Researcher: The target is an HxlR-type helix-turn-helix protein from Oscillospiraceae, possibly just one domain of it.

Target: MKSQNPRELSPVEVCFRLVGGKYKGAILWYLAKKGPLRFSELVKSLPQVNPKMLTQQLRAMELDGVVSRTVYPEVPLRVEYAITPFGASLFPVIQAAHQWGLNYVRGLPEEQAPHTPKSRPCYQEDWQP

Starting binder, a 63-residue minibinder: MSELEREYRAKAREIYEEEYAKFGREVGKPSFDDFTSEQFYEVGKRIHPRVEAAKAEYMEALQ

Co-folded model of the target and the binder:
């Protein structure tokens, strides 16, 4: 918690500061399911990933205690990431977000790009828990 | 990937699978997708030292 006391944030905001960055949810998902992964394996697991951004997110997650980073004394050096027990506790949040996202995408008109604004938000009218 | 790394990675994955299955049986949940935050934290605490031990063996073998 870098710039603000977490007790001054809503509980949802506290959680999103840990998991809301680009790639962070997917990183947690893969590390929880597959165990430790090398940087290159995370790159392969994330479609169209920007490696600089991935590095930034992993470093932020390490600083937040969500993942751990290990450097092995090999040539070339090998870097590996693993989820911590604290990071693992966030997985149900990630799973809920994943399931909600699947339901939302299923409600989109065919051929609509995910980043294209809708003329009418279908998720507010059709979405049910 | 070297044979040593391959063996370590296989062991680490085995530890994850074993601990998730064992904890799932203890709490009556066949899939880890159903674990609560507290349950993930608890199983993570079981996994962590075992993976660290496997990691230490691997690092020693690299020397």
């Amino acid at each position: 918690m870098k710039s603000q006391n977490p007790r001054e944030l809503s509980p949802v905001e506290v959680c999103f500061r840990l998991v809301g960055g680009k790639y962070k949810g997917a990183i947690l998902w893969y590390l929880a399911k597959k165990g430790p992964l090398r940087f290159s394996e995370l790159v392969k697991s994330l479609p169209q990933v920007n490696p600089k951004m991935l590095t930034q997110q992993l470093r932020a997650m390490e600083l937040d205690g969500v993942v751990s980073r290990t450097v092995y004394p090999e040539v070339p050096l090998r870097v590996e990431y693993a989820i911590t027990p604290f990071g693992a506790s966030l997985f149900p949040v990630i799973q809920a977000a994943h399931q909600w996202g699947l339901n939302y995408v299923r409600g989109l008109p065919e051929e609509q790009a995910p980043h294209t604004p809708k003329s009418r938000p279908c998720y507010q009218e059709d979405w049910q828990p | 990937m070297s044979e040593l790394e391959r063996e370590y990675r296989a062991k680490a994955r085995e530890i994850y699978e074993e601990e998730y299955a064992k904890f799932g049986r203890e709490v009556g949940k066949p899939s880890f997708d159903d674990f609560t935050s507290e349950q993930f934290y608890e199983v993570g605490k079981r996994i962590h030292p075992r993976v660290e031990a496997a990691k230490a063996e691997y690092m020693e073998a690299l020397q």

Where is the site?

Modeller: It spans the target's helical stretches around Ala32 and from Pro85 to Gln95, the loop holding Pro36 and Arg38, and strands carrying Tyr72, Arg78 and Glu80. The binder covers it with two helices and their connecting loop. All structures and binding effects here are computed, so they are plausible estimates rather than measurements.

Researcher: What does Glu38→Gln do in the binder's second helix?

Modeller: It is predicted to be neutral. Neither side chain keeps in contact with the target, so the charge probably matters little. The starting binder remains the working design.

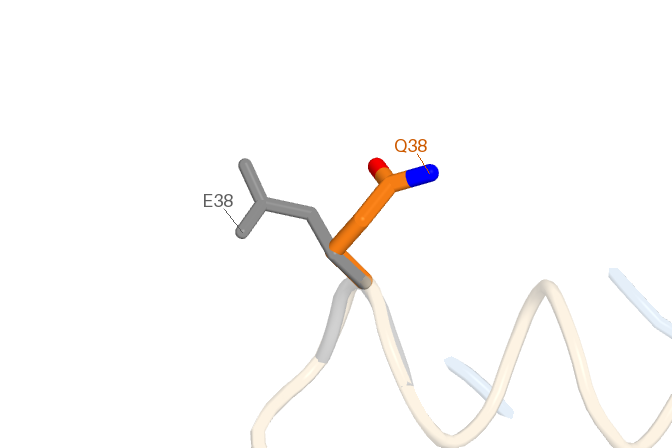
Glu38→Gln, with no target residue near enough to draw; close-ups show the old side chain gray, the new one orange and target residues blue. Throughout, dashed lines are the polar contacts of just the one model drawn; a bond that most other predictions lack is treated as absent in the text.

Researcher: And its neighbour, Ser37→Arg?

Modeller: Predicted affinity is lower. Serine lies against target Ser89 and hydrogen-bonds to its backbone, whereas the mutant has no reliable placement on the target. Arginine may be too long for so close an approach. Serine stays.

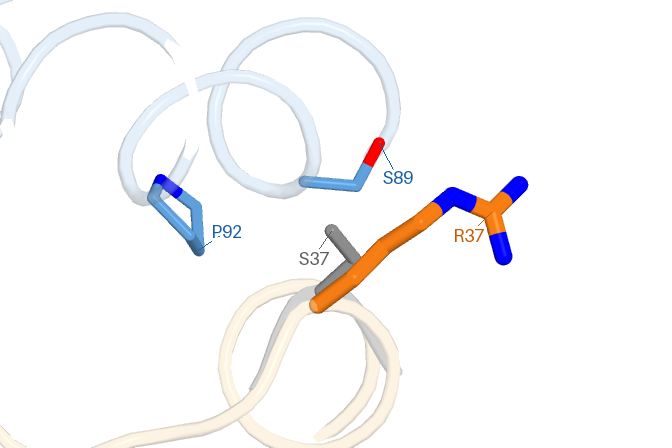
Ser37→Arg with target Ser89 and Pro92.

Researcher: What about Val51→Ile, further along that helix?

Modeller: Binding is predicted to be about the same. Both residues only graze target Pro36, so the extra carbon seems to add little. Binder Arg9 and Tyr58 each lose a hydrogen bond without evident cost. Valine is kept.

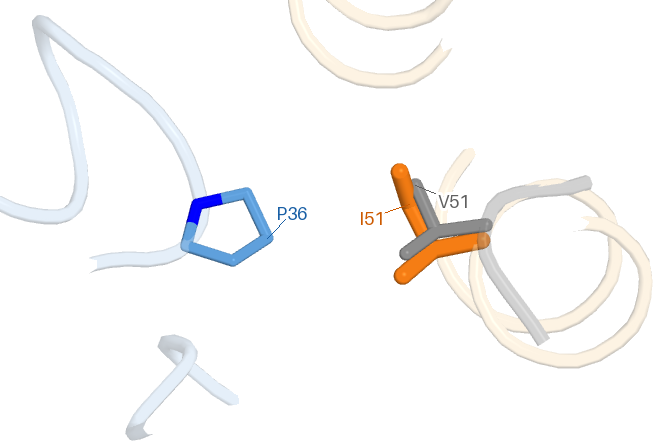
Val51→Ile with target Pro36.

Researcher: How do Tyr8→Phe, Tyr20→Pro and Leu62→Val fare together?

Modeller: The mutant comes out behind in the prediction. In the first helix, Phe8 lacks the hydroxyl that bonded to target Tyr72 and Glu80, and Pro20 loses the hydrogen bond to target Ala32's backbone. Proline may also disturb the helix. Val62 gives up leucine's packing on target Tyr72 and Glu74. Any of these could be responsible, and none is kept.

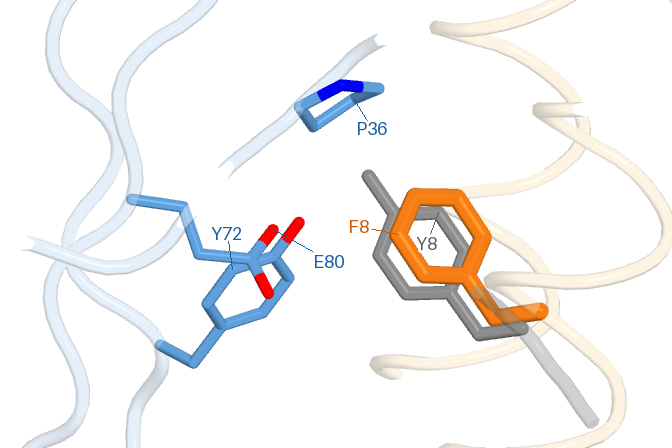
Tyr8→Phe with target Pro36, Tyr72 and Glu80.

Researcher: And Tyr8→Lys alone?

Modeller: It is expected to reduce affinity, so tyrosine stays. Lysine still hydrogen-bonds to target Tyr72 and makes a salt bridge with Glu80. However, it loses the ring's packing on Glu80 and brings positive charge near target Arg78, which may outweigh the new bridge.

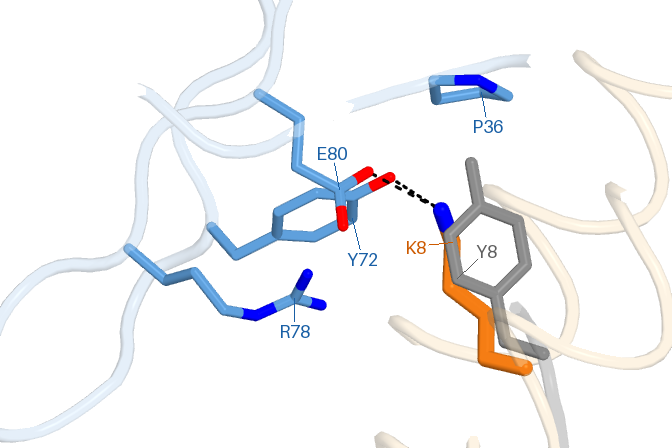
Tyr8→Lys with target Pro36, Tyr72, Arg78 and Glu80.

Researcher: What happens with Leu62→Lys, near the binder's C-terminus?

Modeller: Predicted affinity hardly moves. Lysine still rests on target Glu74 and trades packing on Tyr72 for a salt bridge to that glutamate, apparently an even exchange. Leucine remains.

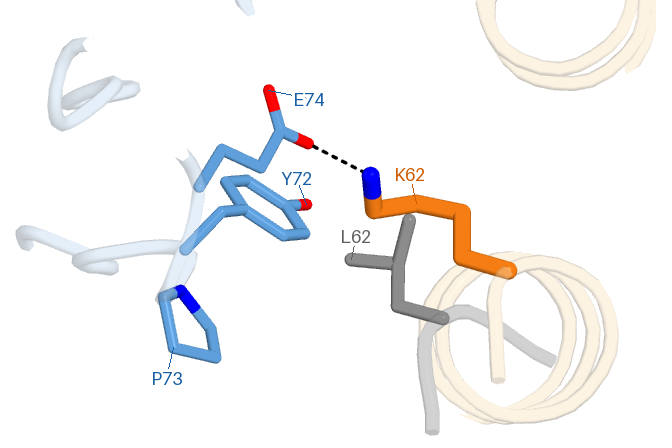
Leu62→Lys with target Tyr72, Pro73 and Glu74.

Researcher: And Leu62→Gln?

Modeller: This swap is predicted to be neutral too, and is not adopted. Glutamine leaves target Tyr72 but lies against Glu74 and hydrogen-bonds to it. Reaching Glu74 may matter more here than being hydrophobic or charged.

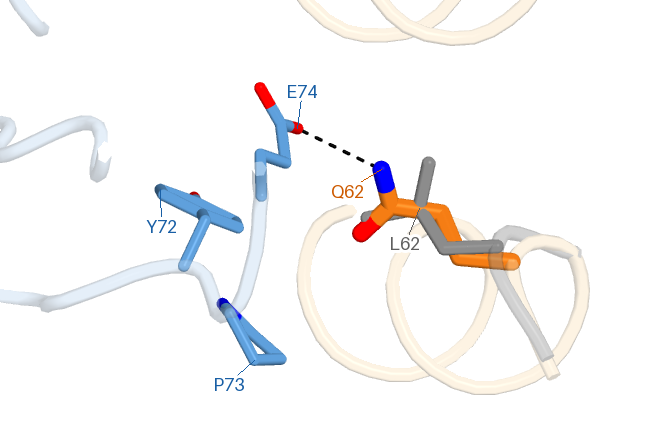
Leu62→Gln with target Tyr72, Pro73 and Glu74.

Researcher: What of Glu5→Pro, Tyr20→Phe and Asp33→Glu together?

Modeller: They are predicted to be strongly deleterious and are discarded. The mutant cannot be placed with confidence, so only the old contacts offer clues. Proline cannot make Glu5's salt bridges to target Arg38 and Arg78, and phenylalanine cannot make Tyr20's hydrogen bond to target Ala32. Asp33, in the binder's loop, only brushes target Lys33, Phe91 and Gln95. The effects cannot be separated.

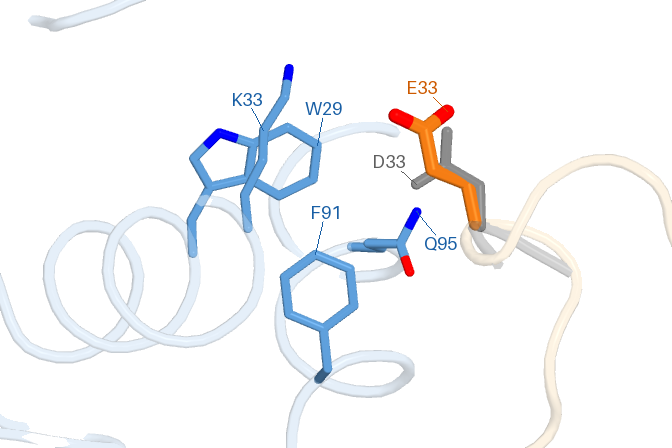
Asp33→Glu with target Trp29, Lys33, Phe91 and Gln95.

Researcher: How about Glu5→Trp?

Modeller: It is predicted to boost binding, and this mutant becomes the working design. The salt bridges go, as does glutamate's like-charge approach to target Glu74. Tryptophan instead packs against target Arg38, Tyr72, Arg78 and Glu80, while binder Arg9 gains a salt bridge to Glu80. Flat rings stack well on arginines, so the broader contact plausibly more than repays the lost charge pairing.

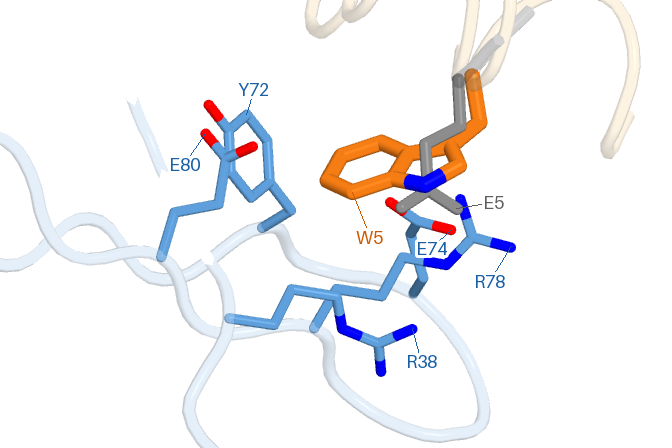
Glu5→Trp with target Arg38, Tyr72, Glu74, Arg78 and Glu80.

Researcher: With Trp5 in place, what does Tyr8→Ile do?

Modeller: Predicted affinity is far lower, with no dependable binding arrangement. Tyrosine both packs against and hydrogen-bonds to target Tyr72 and Glu80. Isoleucine is shorter and has no polar group. With the lysine result, this suggests the position needs both ring and hydroxyl. Tyr8 stays.

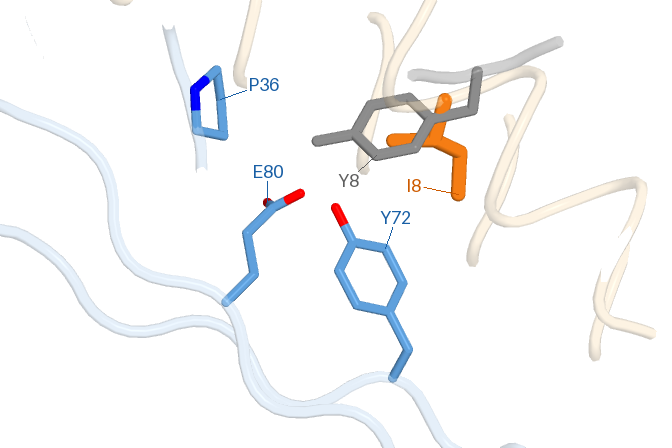
Tyr8→Ile with target Pro36, Tyr72 and Glu80.

Researcher: And Trp5→Glu, Phe40→Met and Glu60→Arg in one mutant?

Modeller: It comes out ahead in the prediction, and all three swaps enter the working design. Glu5 recovers its salt bridges to target Arg38 and Arg78. In the second helix, Met40 covers target Ala88, Phe91 and Pro92 as phenylalanine did, while position 60 has no lasting contact before or after.

Since Glu5 restores the starting residue, the gain over the start lies with Met40, Arg60 or both. Flexible methionine may fit the hydrophobic patch better, or arginine may help through overall charge, but the contacts do not settle it.

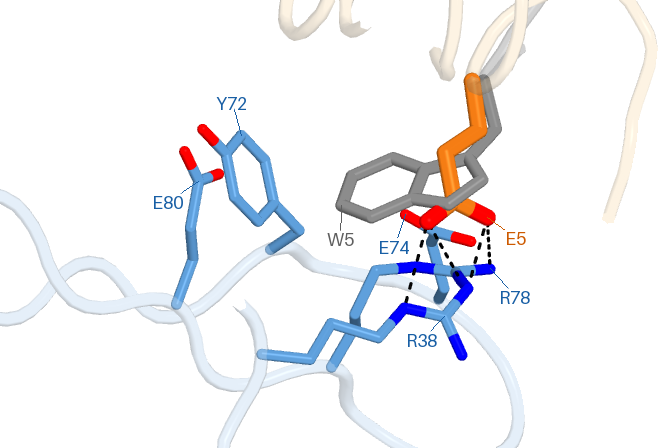
Trp5→Glu with target Arg38, Tyr72, Glu74, Arg78 and Glu80.

Researcher: What about Glu17→Gln in the first helix?

Modeller: Predicted binding is essentially unchanged. Neither residue engages the target, which probably explains why removing the charge does so little. Glutamate is retained.

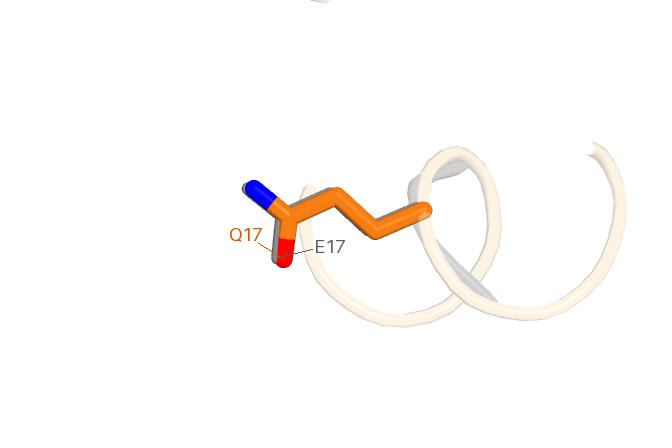
Glu17→Gln, with no target residue near enough to draw.

Researcher: And Tyr16→Phe beside it?

Modeller: It comes out level in the prediction, so tyrosine stays. Both rings lie on target Gly35 and Pro36, and phenylalanine also reaches Ile83. The hydroxyl has no hydrogen bond to the target to lose, so the ring appears to do the work.

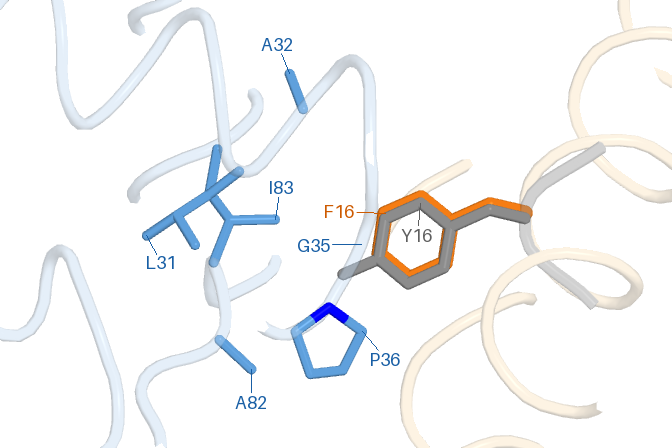
Tyr16→Phe with target residues including Gly35, Pro36 and Ile83.

Researcher: What does the charge reversal Lys45→Glu do?

Modeller: It is expected to leave affinity much as it is. Either side chain rests on target Pro85 without a salt bridge, so the contact probably comes from the carbon stem rather than the charged tip. Lysine is kept.

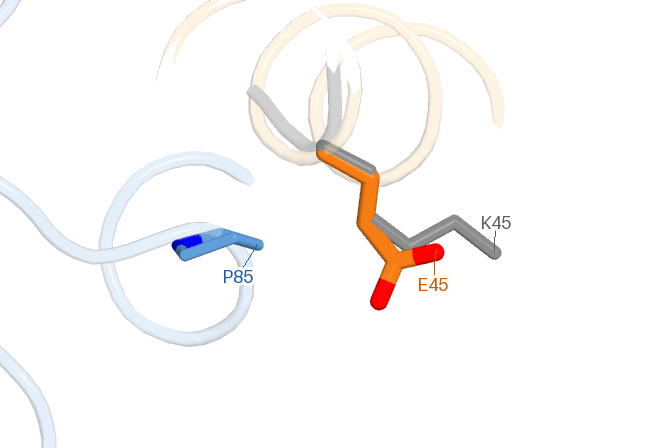
Lys45→Glu with target Pro85.

Researcher: And Met40→Lys?

Modeller: That is predicted to diminish binding sharply, and the mutant finds no convincing position on the target. Lysine is about as long as methionine, but would bring a charge onto the nonpolar patch of target Ala88, Phe91 and Pro92. Shedding its water there is probably costly. Met40 stays.

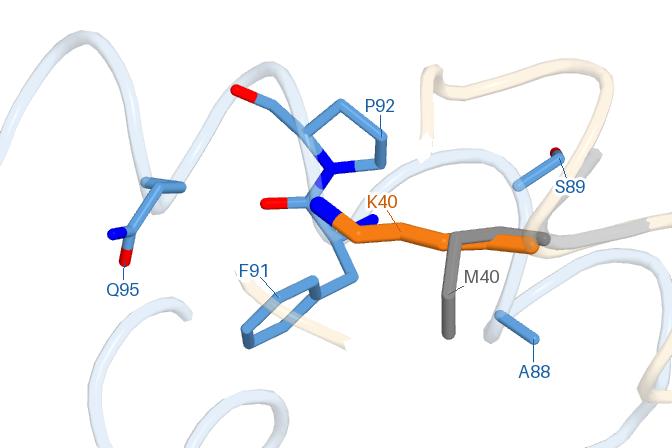
Met40→Lys, laid onto the earlier design's pose, with target Ala88, Ser89, Phe91, Pro92 and Gln95.

Researcher: How do Phe35→Tyr, Lys45→Phe and Leu62→Val do together?

Modeller: The combination is predicted to be deleterious and is dropped. Binder loop residue 35 skims target Pro92 either way, and Phe45 sits on target Pro85 as lysine did. The clear change is that Val62 loses leucine's packing on target Tyr72, Pro73 and Glu74. Valine is short and a poor helix former, which makes it a suspect, but it appears only alongside other swaps.

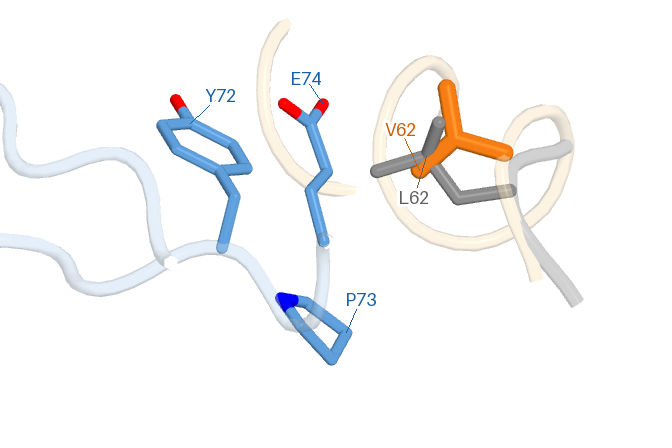
Leu62→Val with target Tyr72, Pro73 and Glu74.

Researcher: What about Ala12→Met, Val51→Glu and Tyr58→Leu?

Modeller: Together they are predicted to be neutral, and the working design is unchanged. Met12 packs on target Pro36 as alanine did, and Glu51 makes fuller contact with that proline than valine. Leu58 holds on to target Tyr72 but loses the hydrogen bond to Glu74. Gains and losses may cancel, or each may be small.

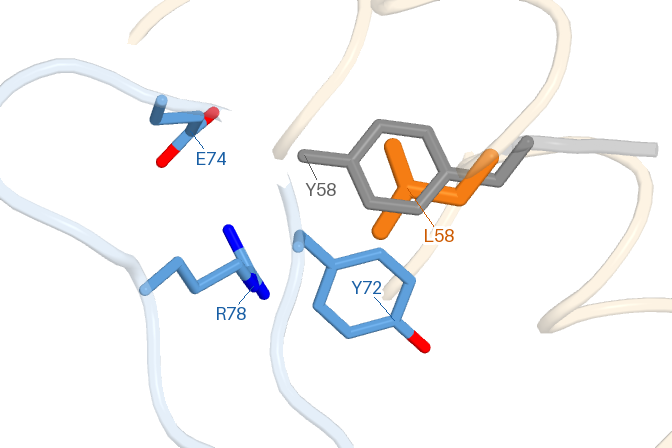
Tyr58→Leu with target Tyr72, Glu74 and Arg78.

Researcher: And Phe32→Met in the binder's loop?

Modeller: It is expected to enhance affinity and joins the working design. Methionine packs against the same target residues, Ala32, Lys33 and Phe91, and may settle among them more easily than a rigid ring. Binder Arg9 also no longer sits close to the like-charged target Arg38. Neither explanation is certain.

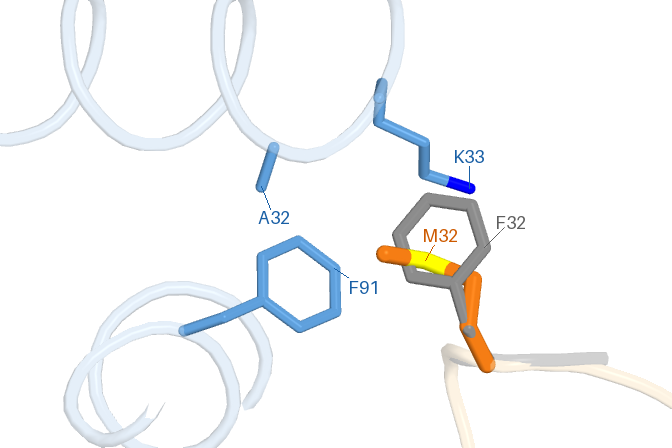
Phe32→Met with target Ala32, Lys33 and Phe91.

Researcher: Which design is best overall?

Modeller: The one carrying Phe32→Met, Phe40→Met and Glu60→Arg. It comes out far ahead of the start in the prediction, with a confidently modelled interface.

Final binder: MSELEREYRAKAREIYEEEYAKFGREVGKPSMDDFTSEQMYEVGKRIHPRVEAAKAEYMRALQ

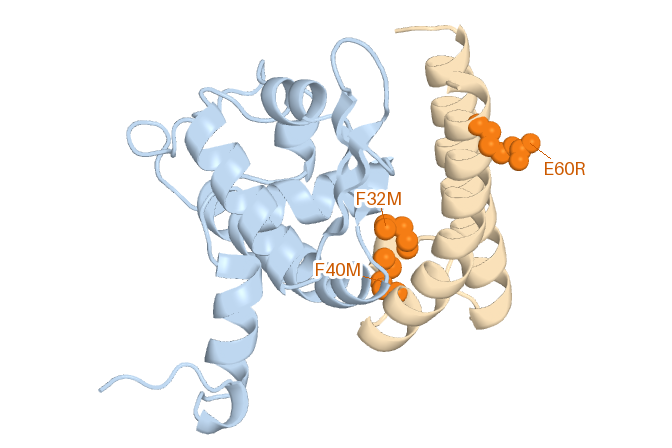
The final complex, with the target pale blue, the binder pale orange and side chains that differ from the start as orange spheres.

Researcher: So what does this target want from a binder?

Modeller: The predictions favor hydrophobic side chains at binder positions 32 and 40, on either side of target Phe91. Methionine appears in both, though its benefit is isolated only at 32. They also favor tyrosine at 8, for target Tyr72 and Glu80, and a small serine at 37, against target Ser89.

Target Arg38 and Arg78 accept either glutamate's charge or tryptophan's ring at binder position 5, with tryptophan ahead in the direct comparison. Binder position 16 takes either tyrosine or phenylalanine, 45 takes either charge, and 62 takes leucine, lysine or glutamine, all of which reach target Glu74.

The predictions argue against lysine at 40, arginine at 37, and isoleucine or lysine at 8. With less certainty, since these swaps come only in combinations, they also discourage proline in the first helix, losing Tyr20's hydroxyl and shortening residue 62 to valine.